# Fitting a minibinder to a ProQ/FinO family protein

How do you cover a surface that mixes oily side chains with charges of both signs? Burying the oily parts usually pays, but a charge stripped of water needs a partner. That is the problem posed by this largely helical site on a ProQ/FinO family protein from Morganellaceae.

The target sequence is: MAKHWTIFNEPEAKPLMIGIKEVMIAEVKDKGLDIPESHIKQGLRSYISRKTYLKALTLGGNRFDMNGRPKGEITPQQQALAKQMLVEWAKKIAM

Our starting minibinder, 84 residues long, is: SLEKEIKKLLKILDNIDFDKISPKELKKIFDRILKVAKKSPSDEAIMVLYQFMFHVMESENQKEFLEEHVDEFRKVLEKVAKKQ

Computed backbone of the complex, before any changes:
Amino acid sequence: MAKHWTIFNEPEAKPLMIGIKEVMIAEVKDKGLDIPESHIKQGLRSYISRKTYLKALTLGGNRFDMNGRPKGEITPQQQALAKQMLVEWAKKIAM
Amino acid sequence: SLEKEIKKLLKILDNIDFDKISPKELKKIFDRILKVAKKSPSDEAIMVLYQFMFHVMESENQKEFLEEHVDEFRKVLEKVAKKQ
């Protein structure tokens, strides 16, 4: 997955478009890539669970597709929840 | 045991298709996670809760679930942090 879509190798995480899994699966089929659907699912789960991903959500702004193109936005509700989650995560680590 | 329930919940979360799961089934899983997090706000239980919330926030088909339950998500986060 990371070899084909370099966005997943970047040190700073980017918020991903809603529905990106289905778009990635469609590209795999269209291009005949040797990337199982289970690997896409697991890789996305790993990526969005990172602290750096949560941090990116707190900043608001655009969401991006797997090619780094803007696709949608982080809603104020998502941004506010992400901010609260990051604060609680920081308290837990500091303890 | 709570440790067994946490392992079951992690396995369930690994296998859920958040784009296809019904709101009713998602609510059942949420309630199980809340029960564990309230009883034992361990690092593992809190990480299960965070993983669930991340997936809900990132699912197109769960926008309504998030909107309906966002205040409950926030209250649970505060309650779990206070118990630690």
């Amino acid at each position: 997955m990371a070899k084909h879509w370099t966005i997943f190798n970047e040190p700073e995480a980017k918020p991903l478009m809603i529905g990106i899994k289905e778009v990635m699966i469609a590209e795999v089929k269209d291009k005949g890539l040797d990337i199982p659907e289970s690997h896409i699912k697991q890789g996305l789960r790993s990526y969005i669970s990172r602290k750096t991903y949560l941090k990116a959500l707190t900043l608001g702004g655009n969401r991006f597709d797997m090619n780094g193109r803007p696709k949608g936005e982080i809603t104020p509700q998502q941004q506010a929840l992400a901010k609260q989650m990051l604060v609680e995560w920081a308290k837990k680590i500091a303890m | 045991s709570l440790e067994k329930e946490i392992k079951k919940l992690l396995k369930i979360l690994d296998n859920i298709d958040f784009d296809k799961i019904s709101p009713k089934e998602l609510k059942k899983i949420f309630d199980r996670i809340l029960k564990v997090a309230k009883k034992s706000p361990s690092d593992e239980a809190i990480m299960v809760l965070y993983q669930f919330m991340f997936h809900v926030m990132e699912s197109e088909n769960q926008k309504e679930f998030l909107e309906e339950h966002v205040d409950e998500f926030r209250k649970v986060l505060e309650k779990v942090a206070k118990k630690q």

Every structure and outcome here is computed rather than measured, coming from predicted complexes assessed at their interface. Each round makes substitutions in the binder and compares the result with the baseline, the best design so far.

## Glutamine for Lys63

Predicted binding improves with glutamine in place of Lys63. The starting design has no reliable placement on the target, whereas Gln63, in the binder's fourth helix, hydrogen-bonds to target Gln78. This pairing of neutral amides may help settle the binder, and we carry Gln63 forward.

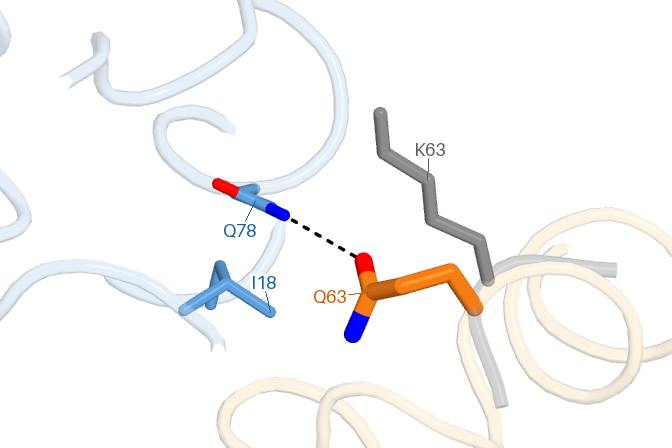
Glutamine (orange) in place of binder Lys63 (gray), with target Ile18 and Gln78 (blue). Each close-up shows one of several predicted models, with close polar atoms joined by dashes; the text goes by what most predictions agree on, which may be fewer bonds.

## Aspartate for Met47, phenylalanine for His55

Computationally, the binder carrying aspartate in place of Met47 and phenylalanine in place of His55 binds far less favorably than the baseline. Both sit in helix three, where His55 rests against target Arg45 and Met47 has no regular partner. The variant cannot be placed reliably, so we cannot say which substitution is responsible. We keep neither.

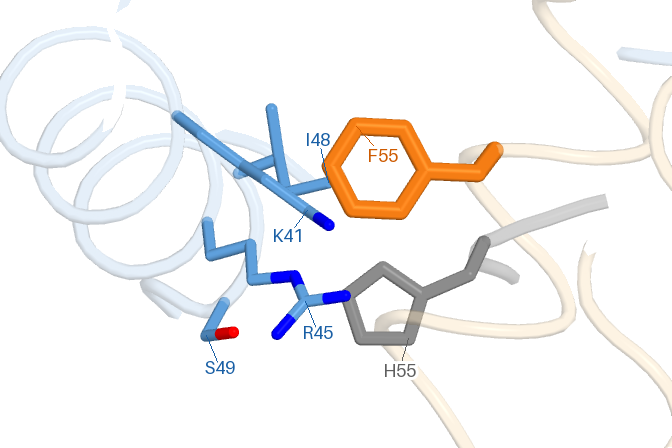
Phenylalanine in place of binder His55, with target Arg45, Ile48 and Ser49.

## Asparagine for Tyr50, histidine for Arg74

Our model estimates that asparagine in place of Tyr50, with histidine in place of Arg74, leaves binding about the same. In helix three, Asn50 keeps tyrosine's contact with target Met85 but loses Glu88. In helix four, His74 still meets target Gln84 and adds a hydrogen bond to it. Loss and gain may cancel, and the baseline stays.

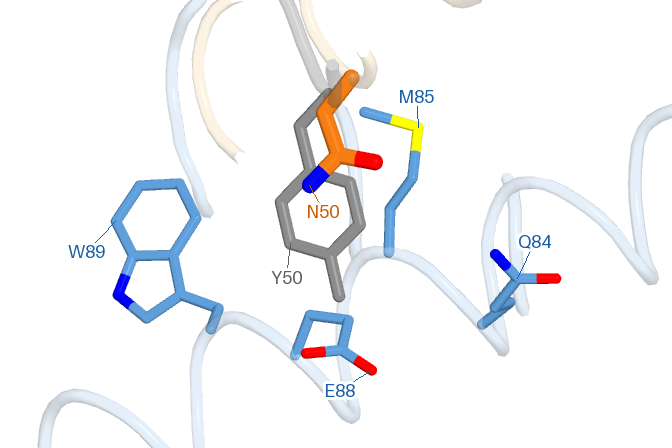
Asparagine in place of binder Tyr50, with target Met85 and Glu88.

## Aspartate for Met47, phenylalanine for Gln63

With aspartate in place of Met47 and phenylalanine in place of Gln63, predicted binding worsens. Again no dependable pose emerges. Phenylalanine cannot supply glutamine's hydrogen bond to target Gln78, but Asp47 is also suspect, being common to both variants that lose the pose. Both are dropped.

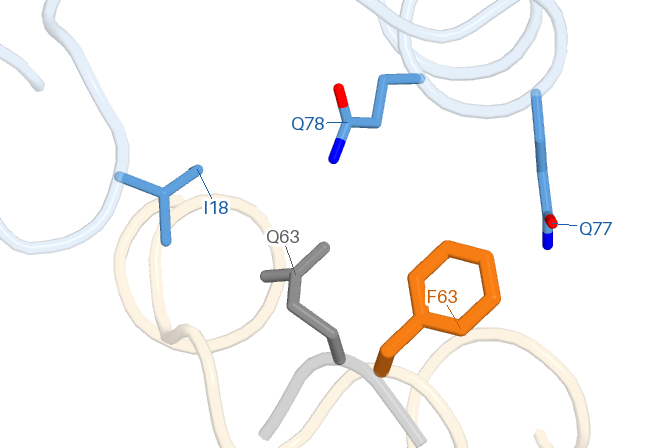
Phenylalanine in place of binder Gln63, with target Ile18, Gln77 and Gln78.

## Serine for Leu77

Computationally, the binder carrying serine in place of Leu77 binds more favorably than the baseline. Leucine, in helix four, lies against target Gln84 and Glu88, while serine only grazes Gln84. Elsewhere, binder Met47 reaches target Glu88, and binder Glu58 leaves target Ile48. A small hydroxyl group may suit the polar neighbors better than an oily branch. Ser77 joins the baseline.

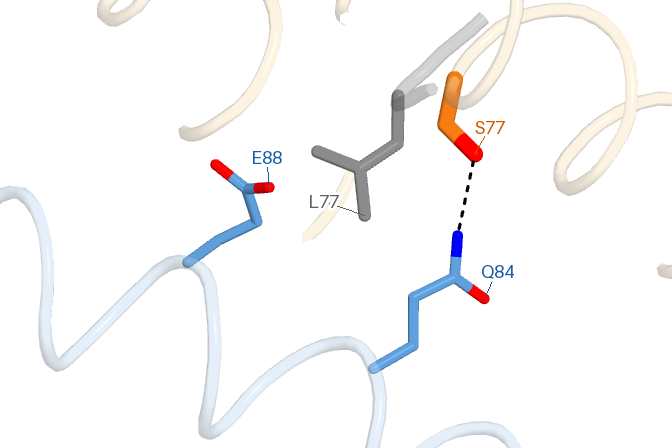
Serine in place of binder Leu77, with target Gln84 and Glu88.

## Glutamate for Asp19, lysine for Arg74

Our model estimates that glutamate in place of Asp19, with lysine in place of Arg74, diminishes binding. Loop residue 19 loses its salt bridge to target Lys21, and residue 74 loses light contacts with target Gln77, Ala80, Leu81 and Gln84. Both substitutions preserve charge, which suggests that reach and shape matter too. Neither is kept.

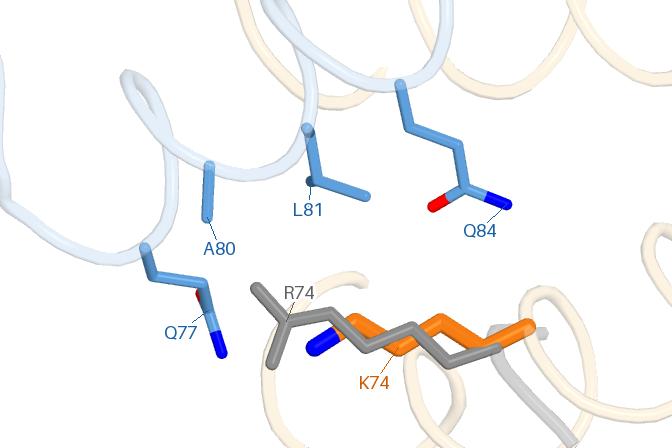
Lysine in place of binder Arg74, with target Gln77, Ala80, Leu81 and Gln84.

## Isoleucine for Tyr50

With isoleucine in place of Tyr50, predicted binding worsens sharply. Isoleucine retains target Met85 and Glu88 but no longer reaches Gln84. Since the small asparagine is tolerated in an earlier pair, lost bulk alone is a poor explanation, and the contacts leave the size of the drop unexplained. The baseline is unchanged.

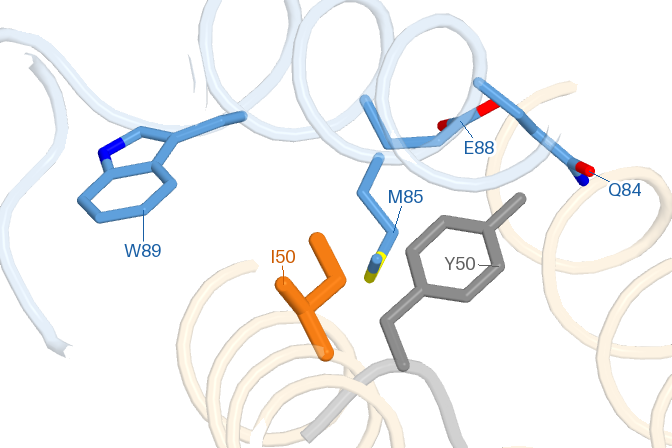
Isoleucine in place of binder Tyr50, with target Gln84, Met85 and Glu88.

## Asparagine for Leu13, valine for His55

Computationally, the binder carrying asparagine in place of Leu13 and valine in place of His55 binds less favorably than the baseline. Residue 13, in helix one, keeps its backbone hydrogen bond to target Arg45. Val55 still brushes that arginine but misses target Ile48. Farther away, binder Asp17 loses its salt bridge to target Lys21, and binder Gln63 its bond to target Gln78, so the cost may be indirect. We discard the pair.

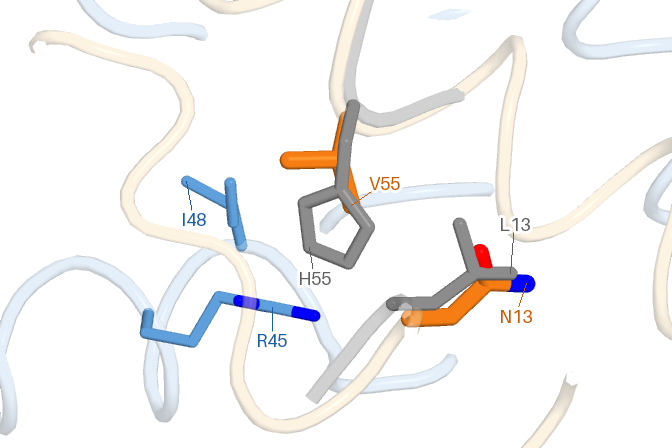
Asparagine in place of binder Leu13 and valine in place of His55, with target Arg45 and Ile48.

## Leucine for Ile33, glutamine for Glu58

Our model estimates that leucine in place of Ile33, with glutamine in place of Glu58, diminishes binding. Residue 33, in helix two, has no lasting target contact either way. In helix three, Gln58 preserves the hydrogen bond to target Tyr53 and adds one to the Met17 backbone, but forfeits the salt bridge with Arg63. The missing charge is a plausible cause, and neither substitution stays.

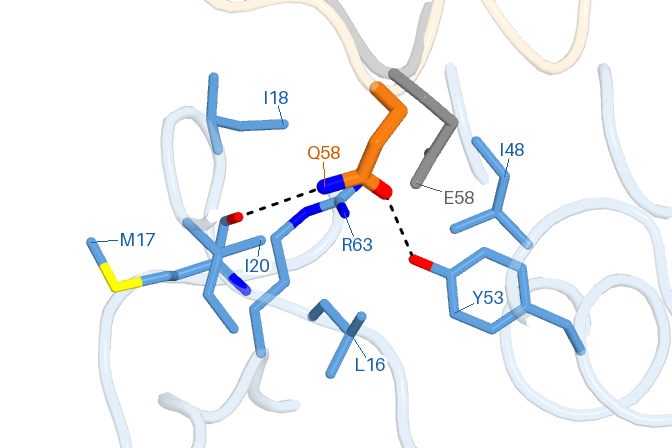
Glutamine in place of binder Glu58, with target Met17, Tyr53 and Arg63.

## Leucine for Glu58, valine for Phe73

With leucine in place of Glu58 and valine in place of Phe73, predicted binding worsens greatly. Leu58 nestles against target Leu16 and Ile48, but offers no polar partner to Tyr53 or Arg63. In helix four, valine scarcely reaches target Leu81, which phenylalanine covers. Either loss could matter, and we return to the baseline.

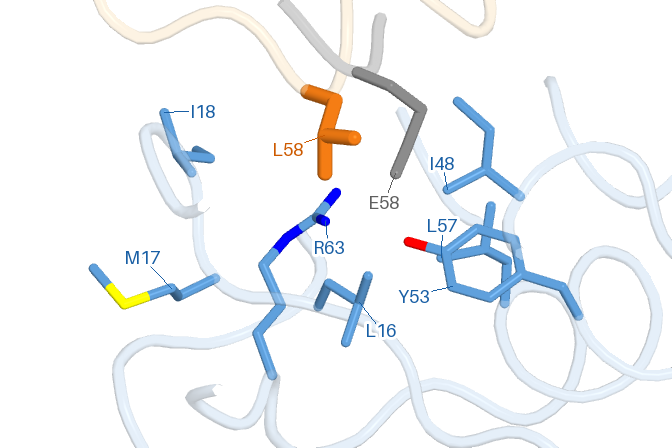
Leucine in place of binder Glu58, with target Leu16, Ile48, Tyr53 and Arg63.

## Lysine for Glu67, methionine for Phe73

Computationally, the binder carrying lysine in place of Glu67 and methionine in place of Phe73 binds less favorably than the baseline. Along helix four, residue 67 loses a faint contact with target Gln77, and residue 73 lets go of target Leu81. A rigid ring may hold that leucine better than a flexible chain, although the charge reversal could also contribute. Neither goes forward.

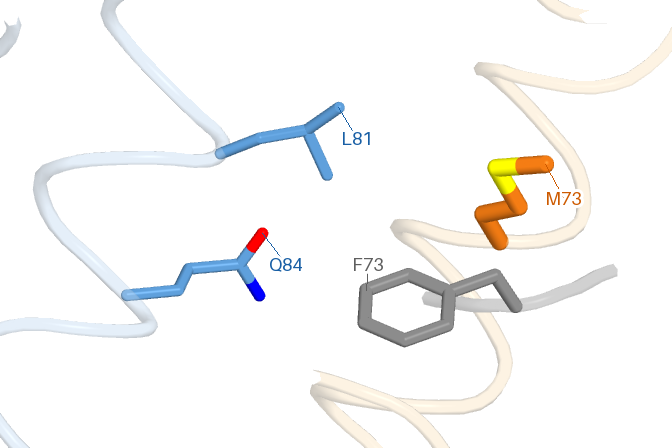
Methionine in place of binder Phe73, with target Leu81 and Gln84.

## Isoleucine for Tyr50, methionine for Phe54

Our model estimates that isoleucine in place of Tyr50, with methionine in place of Phe54, boosts binding. Phe54 touches target Ile48, Tyr53, Leu54 and Met85. Methionine gives up the first two and gains target Trp89, which binder Ile50 and Met47 now reach as well.

Ile50 alone fares far worse on this same baseline, so Met54, one helical turn away, makes the difference in its presence. Perhaps the flexible chain lets helix three settle toward the tryptophan. Both enter the baseline.

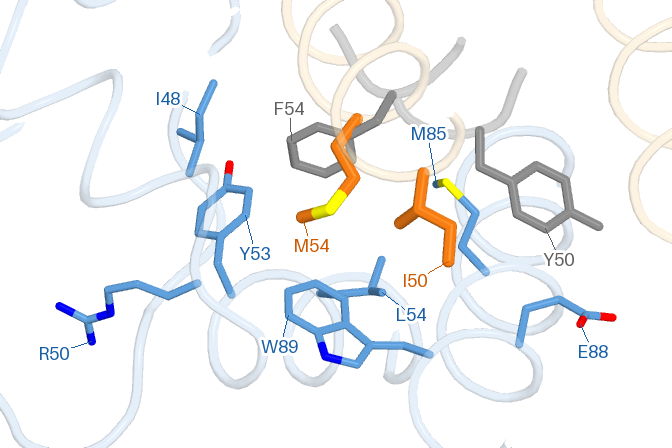
Methionine in place of binder Phe54 and isoleucine in place of Tyr50, with target Leu54, Met85 and Trp89.

## Glutamate for Ile16, tryptophan for Ile50

With glutamate in place of Ile16 and tryptophan in place of Ile50, predicted binding worsens steeply. Loop residue 16 keeps its backbone hydrogen bond to target Arg45. Trp50 adds contact with target Lys92 and a hydrogen bond to Glu88, but binder Met47 loses target Trp89, and binder Gln51 its bonds to target Ser49. The large ring may displace its neighbors, or the new charge may disturb the loop. We keep neither.

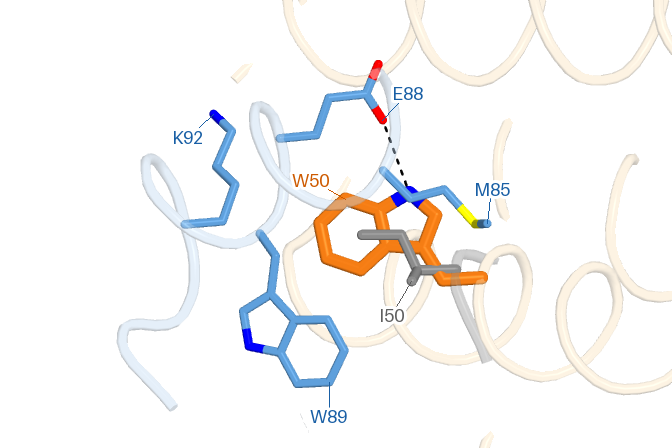
Tryptophan in place of binder Ile50, with target Glu88, Trp89 and Lys92.

## Glutamine for Phe18

Computationally, the binder carrying glutamine in place of Phe18 binds less favorably than the baseline. This loop phenylalanine only skims target Arg45, and glutamine finds no steady partner. Distant contacts also shift, with binder Met54 leaving target Trp89, so the ring may help maintain the binder's own shape. Phe18 stays.

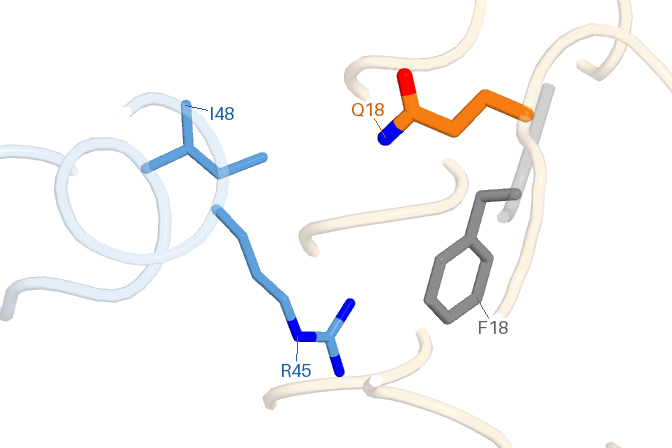
Glutamine in place of binder Phe18, with target Arg45 and Ile48.

## Alanine for Asn15, lysine for Arg74

Our model estimates that alanine in place of Asn15, with lysine in place of Arg74, leaves binding essentially unchanged. Residue 15, in helix one, sheds a glancing contact with target Arg45, while lysine leans on target Gln84 as arginine does. This points toward Glu19 as the trouble in the earlier Lys74 pair, though the baseline differs. Neither substitution is adopted.

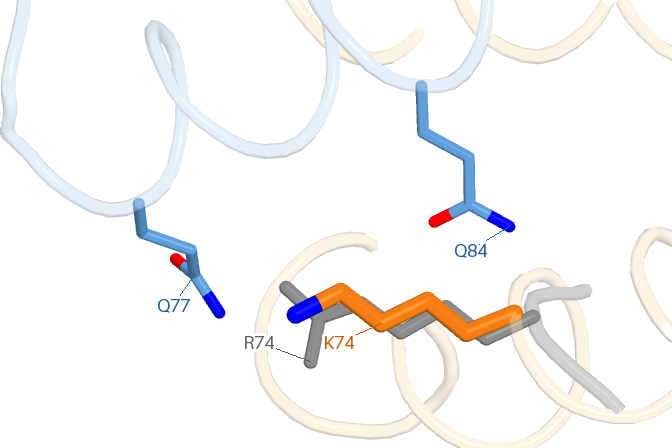
Lysine in place of binder Arg74, with target Gln77 and Gln84.

## Tryptophan for Glu58

With tryptophan in place of Glu58, predicted binding worsens severely. The ring meets target Ile20 and Ile48 and hydrogen-bonds to the Met17 backbone, but the links to Tyr53 and Arg63 vanish. Extra nonpolar surface apparently cannot repay the loss of those polar pairings, and we retain Glu58.

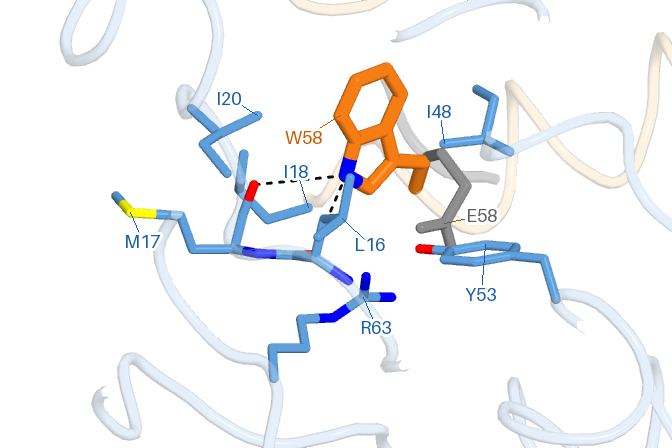
Tryptophan in place of binder Glu58, with target Met17, Ile20, Ile48, Tyr53 and Arg63.

## Tyrosine for Glu58

Computationally, the binder carrying tyrosine in place of Glu58 binds far less favorably than the baseline. Tyrosine lies against target Ile20 and Ile48, and its hydroxyl restores neither polar link. Like glutamine, leucine and tryptophan, it lacks a negative charge for target Arg63, the likeliest common explanation. Glutamate remains.

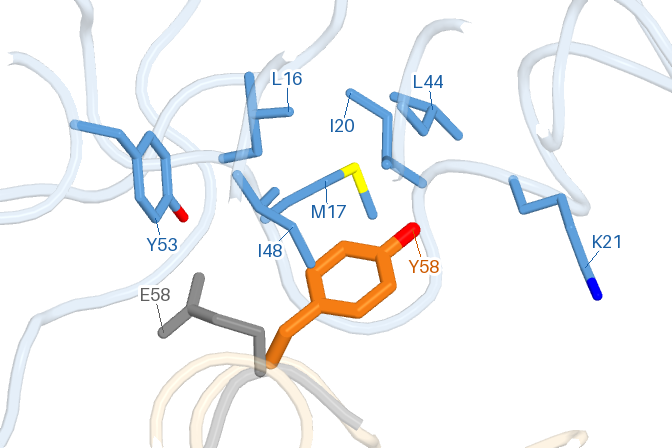
Tyrosine in place of binder Glu58, with target Ile20, Ile48 and Tyr53.

## Valine for Asp43, histidine for Ile50

Our model estimates that valine in place of Asp43, with histidine in place of Ile50, boosts binding. Early in helix three, Val43 keeps aspartate's contact with target Lys92 and adds Trp89, a natural partner for a nonpolar group. His50 preserves packing against target Met85, Glu88 and Trp89 and hydrogen-bonds to Glu88, as tryptophan does, but with less bulk. Either or both may help, and both go forward.

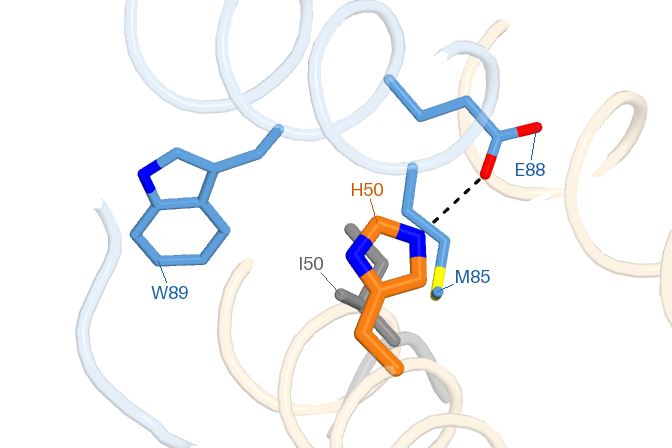
Histidine in place of binder Ile50, with target Met85, Glu88 and Trp89.

## Glutamine for Asp14, phenylalanine for Leu66

With glutamine in place of Asp14 and phenylalanine in place of Leu66, predicted binding holds. In helix one, residue 14 trades its salt bridge with target Arg45 for a backbone hydrogen bond. In helix four, Phe66 sits more fully on target Gln77 and Leu81 and reaches Gln78, while binder Val70 loses the first two. Contact seems merely redistributed, and the baseline stands.

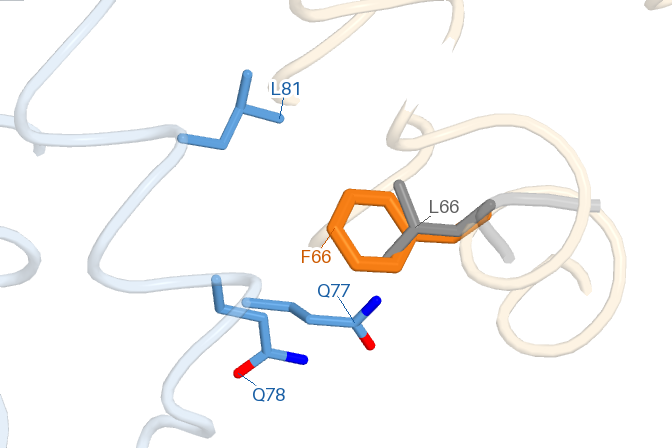
Phenylalanine in place of binder Leu66, with target Gln77, Gln78 and Leu81.

## What this target wants from a binder

The best design overall differs from the start by Val43, His50, Met54, Gln63 and Ser77. It is predicted to bind far better, through a confidently modelled interface.

Its sequence is: SLEKEIKKLLKILDNIDFDKISPKELKKIFDRILKVAKKSPSVEAIMVLHQFMMHVMESENQQEFLEEHVDEFRKVSEKVAKKQ

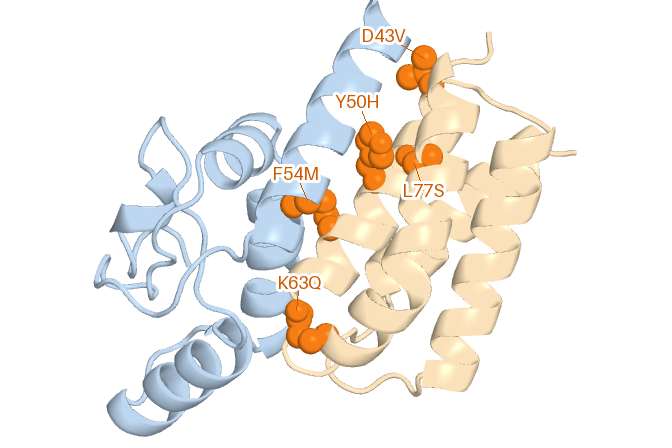
The final complex, with the target pale blue, the binder pale orange and side chains that differ from the start as orange spheres.

The predictions favor an interface built around binder helix three. Their clearest preference is glutamate at position 58, pairing with target Arg63 and Tyr53. They also favor moderately sized nonpolar side chains, with binder Val43 and Ile46 against target Trp89, and binder Met54 against target Tyr53, Leu57 and Met85. Position 50 is best chosen together with its neighbors, and here histidine both packs and hydrogen-bonds to target Glu88.

On helix four, the favored design offers Gln63 as an amide partner for target Gln78, Phe73 as a ring against target Leu81, and a small, polar Ser77 beside target Glu88. Binder aspartates 14, 17 and 19 meet the positive charges of target Arg45, Lys41 and Lys21, although Asp14 appears replaceable.

The predictions argue against neutralizing position 58 or placing glutamine at 18. With less certainty, because these come in pairs, they discourage aspartate at 47, tryptophan at 50, glutamate at 19 and removing the ring at 73. Above all, they favor added packing that leaves the charged pairing at position 58 intact.